The target, an AsnC family transcriptional regulator from Burkholderiaceae: MSLPSLQLALQLDRADVFGSLEWVLANARRTGLSLQTMQFDASRANAVRLVCEAPMVELLQLFVRRVAHGVDLEIVDAEFSEDVDTLDDAAQEAAALAA

The starting binder, a nanobody: EVQLVESGGGVVQPGGSLRLSCAASGFTFGIFAMYWYRQAAGIERELIASITAGGITKYVDSVKGRFTISRDNSENTMYLQMNSLRAEDTGLYYCAKRGWAPNPATDRWEIYLYWGQGTLVTVSS

Predicted complex (target, then binder):
Amino acid sequence: MSLPSLQLALQLDRADVFGSLEWVLANARRTGLSLQTMQFDASRANAVRLVCEAPMVELLQLFVRRVAHGVDLEIVDAEFSEDVDTLDDAAQEAAALAA
Amino acid sequence: EVQLVESGGGVVQPGGSLRLSCAASGFTFGIFAMYWYRQAAGIERELIASITAGGITKYVDSVKGRFTISRDNSENTMYLQMNSLRAEDTGLYYCAKRGWAPNPATDRWEIYLYWGQGTLVTVSS
């Protein structure tokens, strides 16, 4: 298993759990990510844990930035499992490509 | 390792102003919501303001209209502008970030807070 992956933990606002989930998943789809696992637990403040894969880490970074600007949710953790020491470099490369 | 360093506290007269800063390192600052808490003597820390990664702000009623939270993602810094300070604003001010980690005792994932060291604000004549 060598594809770049992301473990993302979110906390959803109580008012719109379904809407927030739909929006997050639509963003993952639009970014071209592969969803591996998803867990939701209302007893832990509407926590959601996603594991996604992508062919390039830059797609995972783009997804995280999009989710960070979402309403009615908050990123509480984001872990990139591949080459953690190079994630800042990957974010810079993604920004350069977008330029 | 997450590090948060508050600064800008001091002694000020009622009606005065202070600007607090929170320098962040050890994480990707721009994707996390950030928080200001304060703690008066003998009282538990209370949330007073929050700001999302995209700049959406919330305040408790006691500071609304007087305090302004802001952030500069390019500088990894959050700010709290405090105006019209009152004696009851005296306390230690902390910046905070939420995290998510497994509890080794229960094997359950829990939301917890990272804190800075705090910066003291004293409002007195």

The site centred on a target strand running from Glu74 to Ala78. It also took in the strand residues Ala9, Gln11 and Arg49, the helical residues Val64 and Ala68, and Arg44 in a loop. The binder's CDR1 lay across the helix and the central strand, CDR2 touched Ala68, and CDR3 reached from the central strand to Arg44. Residues are numbered sequentially along each chain, without an antibody numbering scheme.

Nothing was measured in a laboratory: every structure and outcome was a computed prediction. Each trial was built on, and compared with, the best design so far, called the baseline.

## Trial 1: F32M/R108G

The binder's Phe32 lay against target Ile75, Val76 and Asp77, while its Arg108 touched the similarly charged target Arg44. With methionine and glycine in their places, the design ranked lower and was set aside. No reliable pose emerged. Losing the aromatic ring or loosening CDR3 may have outweighed any relief of charge repulsion.

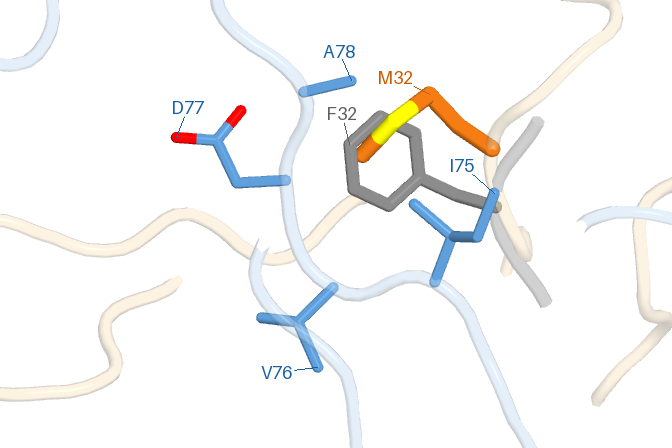
F32M beside target Ile75, Val76 and Asp77, with the old side chain gray, the new one orange and target residues blue. Each close-up shows one of several predicted models, with close polar atoms joined by dashes; the text follows the consensus of the predictions, so the two can differ.

## Trial 2: F32K/W109Y

Lysine replaced the binder's Phe32 on the central strand, and tyrosine replaced Trp109, which only grazed target Arg44 and Arg49. The pair ranked far lower, and the binder could not be placed with confidence. A charge against Ile75 and Val76 was a plausible cost, although neither substitution was tested alone.

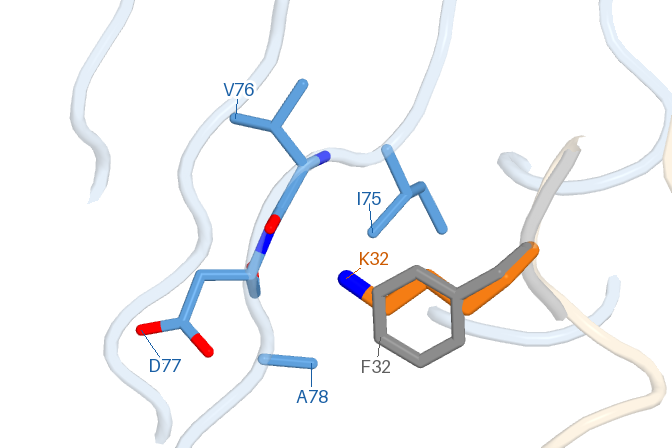
F32K near target Ile75, Val76 and Asp77, with the variant overlaid on the earlier pose.

## Trial 3: R98I

Arg98 in CDR3 formed a salt bridge with target Glu74, hydrogen-bonded to Gln11 and rested on Val76. Its isoleucine variant ranked far lower. There was no dependable pose to inspect, but a short hydrocarbon side chain can supply neither polar interaction, which probably accounted for the fall.

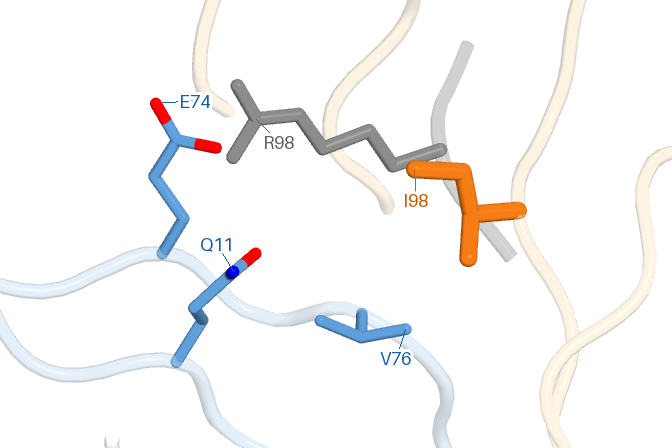
R98I with target Gln11, Glu74 and Val76.

## Trial 4: I31V

This substitution removed a single carbon from the binder's Ile31, which sat against target Val64 and Ala68. The design ranked far lower, with its placement left uncertain. Nonpolar packing depends on a close fit, and valine may have been too short to reach these small helical side chains.

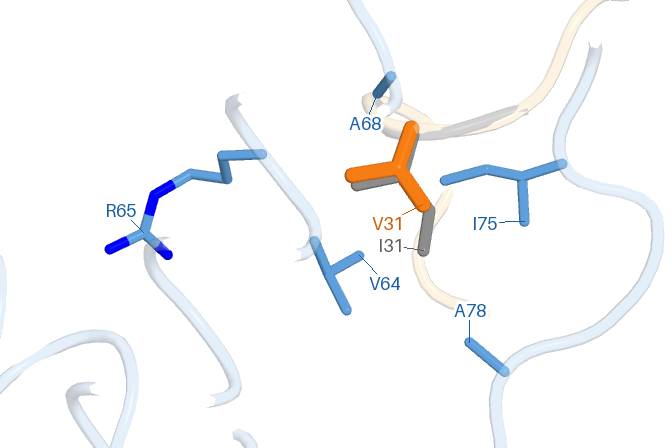
I31V near target Val64, Ala68 and Ile75, with the variant overlaid on the earlier pose.

## Trial 5: G99M

Methionine replaced Gly99, a CDR3 residue in marginal contact with target Val76. This variant ranked far lower and gave no trustworthy pose. Glycine fits tight spaces and allows unusual backbone angles, and the loop may have needed either property.

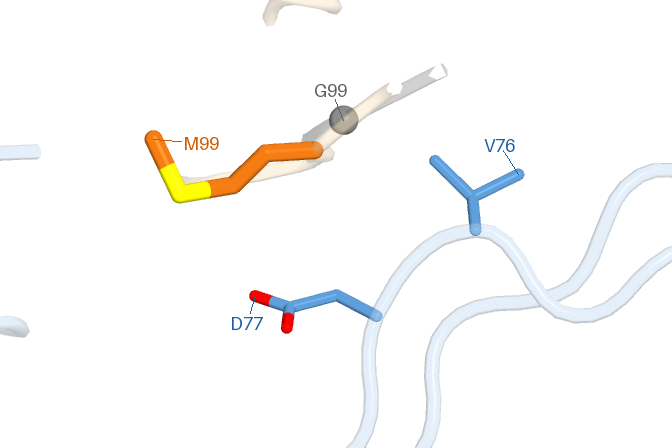
G99M beside target Val76 and Asp77.

## Trial 6: K97S

The binder's Lys97, which only brushed target Val76, became serine. The result ranked far lower, without a settled pose. So slight a contact did not explain the loss; the lysine may instead have supported the shape of CDR3.

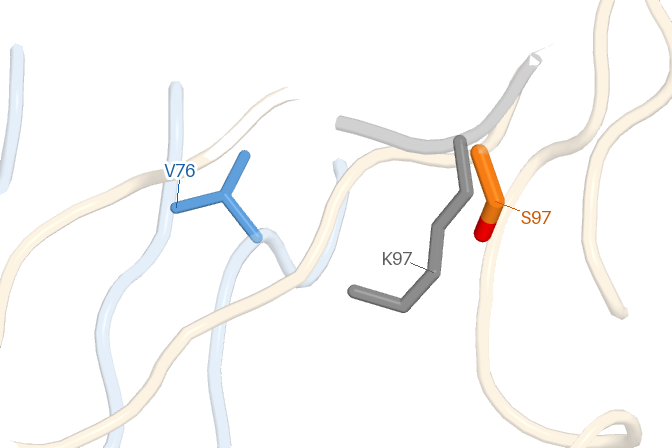
K97S near target Val76, with the variant overlaid on the earlier pose.

## Trial 7: G99S/W100L

Two CDR3 neighbours changed together: Gly99, at the edge of target Val76, and Trp100, which covered Ala9, Ala47, Val76 and Asp77. They ranked far lower, leaving the starting design as the baseline. No reliable pose was found. Trial 5 made the loss of glycine a suspect, but this pair could not separate the two effects.

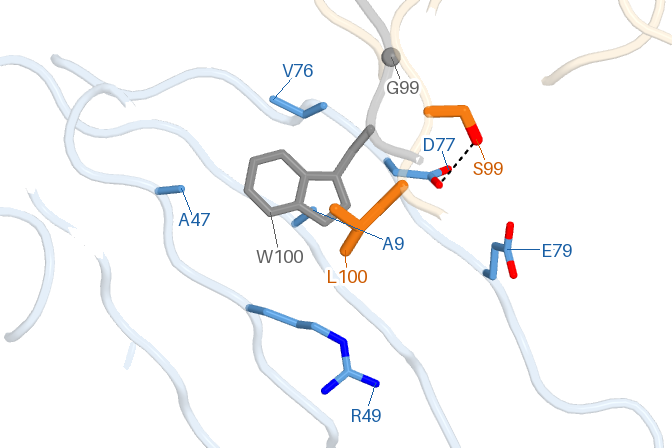
G99S/W100L with target Ala9, Ala47, Val76 and Asp77.

## Trial 8: W109D

Aspartate replaced the binder's Trp109, whose ring made only glancing contact with target Arg44 and Arg49. The design ranked higher, and W109D was carried into the baseline.

Asp109 formed a salt bridge with Arg49, while the binder's Arg98 lost its packing against Val76. A small acidic side chain apparently suited this positively charged edge of the site better than a large, little-used aromatic one.

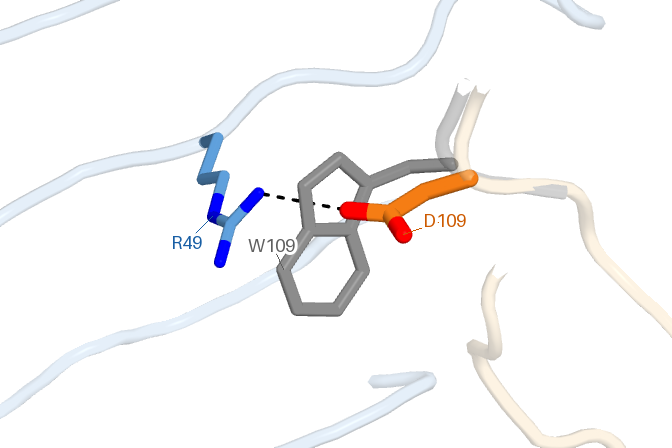
W109D beside target Arg49.

## Trial 9: Y35I/R108K

The binder's Tyr35 hydrogen-bonded to target Glu74, and in the new baseline its Arg108 formed a salt bridge with target Asp41 while still touching Arg44. Substituting isoleucine and lysine gave a design that ranked lower. Ile35 made no consistent target contact, and Lys108 stayed against Arg44 without the bridge to Asp41. Either lost polar interaction could have contributed.

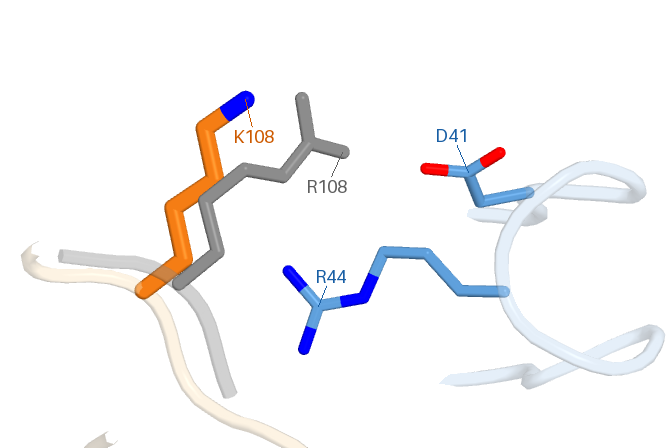
R108K with target Asp41 and Arg44.

## Trial 10: G54R/R108T

Arginine replaced Gly54, which skimmed target His69 from CDR2, and threonine replaced the binder's Arg108 beside Asp41 and Arg44. The combination ranked far lower and was dropped. With no credible pose the cause stayed open, though a long side chain at position 54 might have crowded the helix.

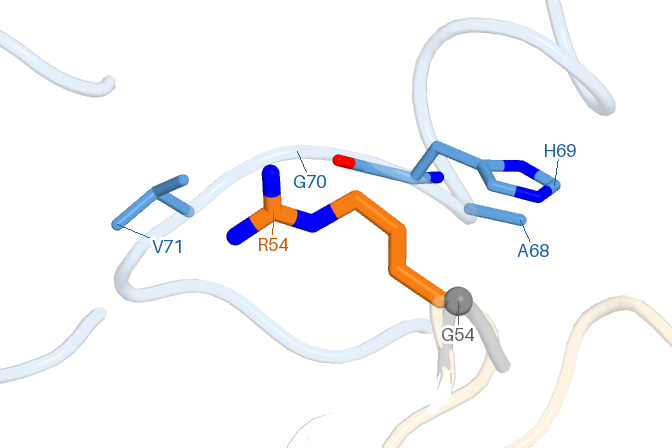
G54R near target Ala68, His69 and Gly70, with the variant overlaid on the earlier pose.

## Trial 11: W100L/R108S

Two large CDR3 side chains became smaller: Trp100, spread over target Ala9, Ala47, Val76 and Asp77, and Arg108, next to Asp41 and Arg44. This design ranked higher, and both substitutions joined W109D in the baseline.

Leu100 kept the contacts with Val76 and Asp77, and Ser108 just brushed Arg49. The binder's Asp109 now lay against Arg44 and formed salt bridges with both target arginines. Removing the neighbouring positive charge may have freed it to do so, and the smaller leucine may have let the loop settle, but neither substitution could be credited alone. Leucine's acceptance here also pointed to G99S as the likelier problem in trial 7.

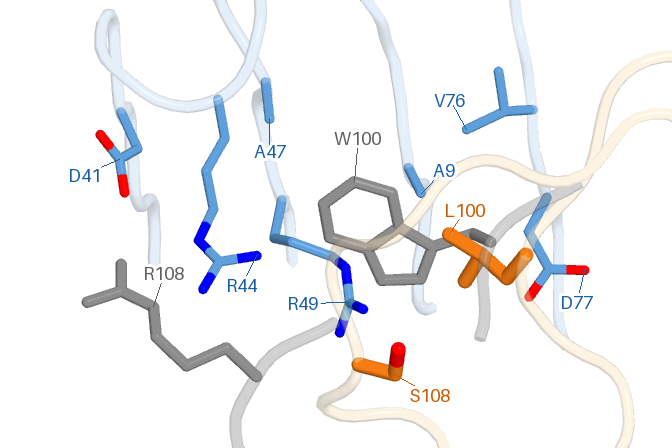
W100L/R108S with target Asp41, Arg44, Arg49, Val76 and Asp77.

## Trial 12: L100Y/I111Y

Tyrosines replaced the binder's Leu100, which rested on target Val76 and Asp77, and Ile111, which touched Gln11 and Val76. The variant ranked far lower than the new baseline.

Tyr100 met Ala9, Arg49 and Asp77 and hydrogen-bonded to Arg49. Tyr111 met Ala47 and Val76 and hydrogen-bonded to the backbone of target Leu10. Elsewhere, the binder's Ile31 lost contact with Ile75. The two rings may have gained their hydrogen bonds at the expense of the wider fit.

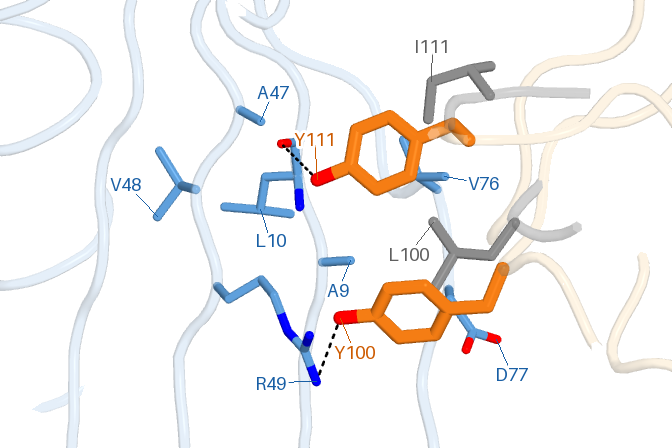
L100Y/I111Y among target Ala9, Leu10, Ala47, Arg49, Val76 and Asp77.

## Trial 13: G30S/L100Y

The binder's Gly30, which had no lasting target contact, became serine, while Leu100, on Val76 and Asp77, became tyrosine. Together they ranked far lower. Ser30 found no steady partner, Tyr100 touched Ala9 and Asp77, and the binder's Asp109 lost its packing and salt bridge with Arg44. These changes suggested that the trouble lay in CDR3.

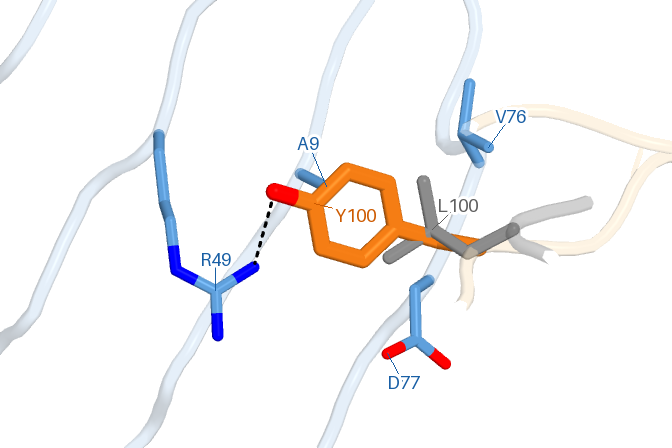
L100Y near target Ala9, Arg49, Val76 and Asp77.

## Trial 14: I111Y

Only the binder's Ile111, seated against target Gln11 and Val76, was changed. Tyrosine there ranked lower. It retained Gln11 but not Val76, the pose shifted, and the binder's Asp109 lost its packing on Arg44 and its salt bridge with Arg49. The compact, branched isoleucine probably seated the loop better.

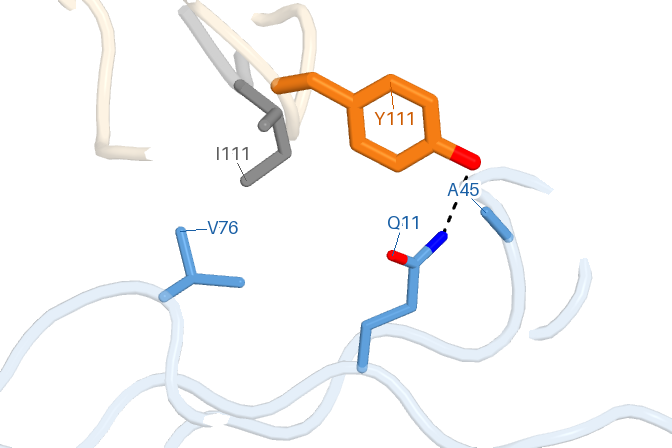
I111Y with target Gln11, Ala45 and Val76.

## Trial 15: L100Y

Tyrosine replaced the binder's Leu100, against target Val76 and Asp77, with no accompanying substitution. The design ranked far lower, so this change alone could account for the falls in trials 12 and 13.

Tyr100 kept both contacts and added Ala9, yet the binder's Asp109 again lost its packing and salt bridge with Arg44. That loss had not appeared in trial 12, so the broader inference was that tyrosine fitted poorly here and disturbed contacts elsewhere.

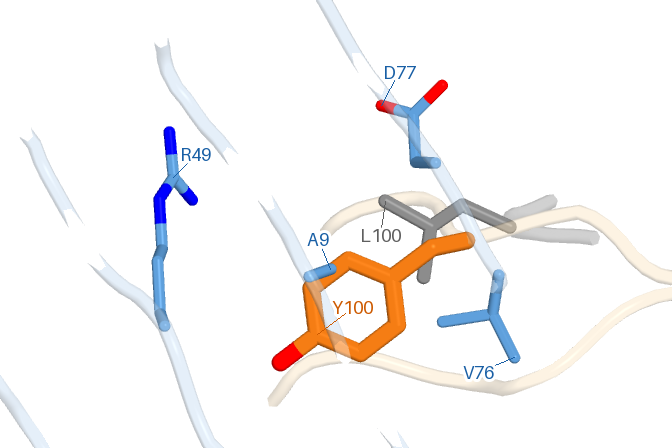
L100Y alone, with target Ala9, Arg49, Val76 and Asp77.

## Trial 16: S108R/I111Y

The binder's Ser108, in faint contact with target Arg49, reverted to arginine, and Ile111, on Gln11 and Val76, became tyrosine. The pair ranked lower. Tyr111 kept both partners, Arg108 held no steady contact, and the binder's Asp109 lost its packing and salt bridge with Arg44. Arg108 may have interfered with that pairing, but I111Y had already ranked lower by itself.

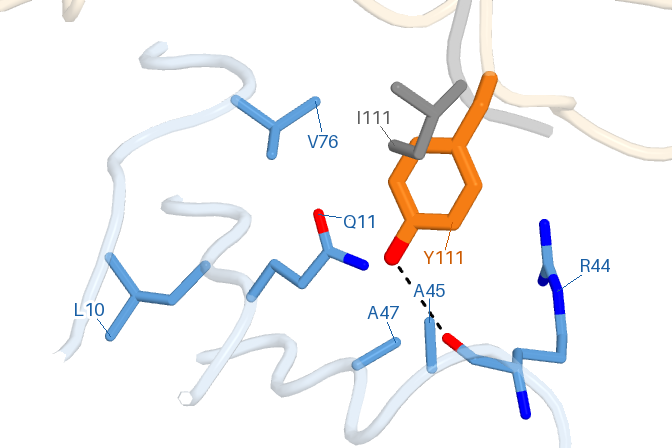
I111Y near target Gln11, Arg44 and Val76.

## Trial 17: D107T

Threonine replaced Asp107, a CDR3 residue with no persistent target contact. The design ranked about the same, and the baseline was kept. Thr107 made no steady contact either, which probably explained why removing the charge mattered little.

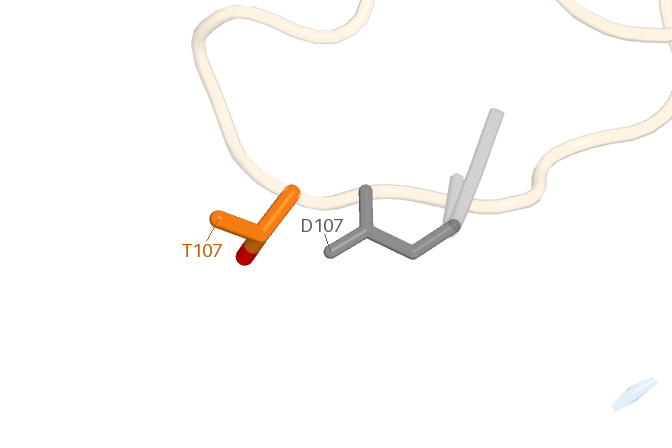
D107T, with the old binder overlaid on the new pose and no target residue near enough to draw.

## The final design

The best design came from trial 11 and carried W100L/R108S/W109D: EVQLVESGGGVVQPGGSLRLSCAASGFTFGIFAMYWYRQAAGIERELIASITAGGITKYVDSVKGRFTISRDNSENTMYLQMNSLRAEDTGLYYCAKRGLAPNPATDSDEIYLYWGQGTLVTVSS

It ranked far higher than the start, and its interface was predicted with moderate confidence.

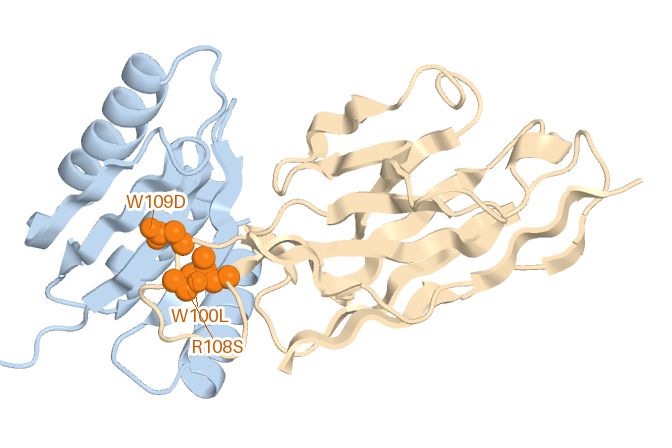
The whole final complex, with the target pale blue, the binder pale orange and the side chains of W100L/R108S/W109D as orange spheres.

## What the predictions favored

Over the helix and central strand, the predictions favored closely fitted nonpolar side chains. The binder's Ile31 covered target Val64, Ala68 and Ile75, and Phe32 lay along Ile75 to Asp77. Leu100 and Ile111 both met Val76. Size mattered in both directions: valine at position 31 and tyrosine at 100 or 111 were disfavored, even when the tyrosines added hydrogen bonds.

The target's charged groups were best served by complementary partners. Glu74 took a hydrogen bond from the binder's Tyr35 and a salt bridge from Arg98, which also hydrogen-bonded to Gln11. Target Arg44 and Arg49 favored an acidic residue at binder position 109, the only gain isolated by a single substitution. Asp109 reached both arginines once it had a small, neutral serine at 108 together with leucine at 100.

The predictions argued against stripping Glu74 of its polar partners, and against replacing the binder's Lys97 or Gly99. Those two hardly touched the target, but may have held CDR3 in the shape its other contacts required.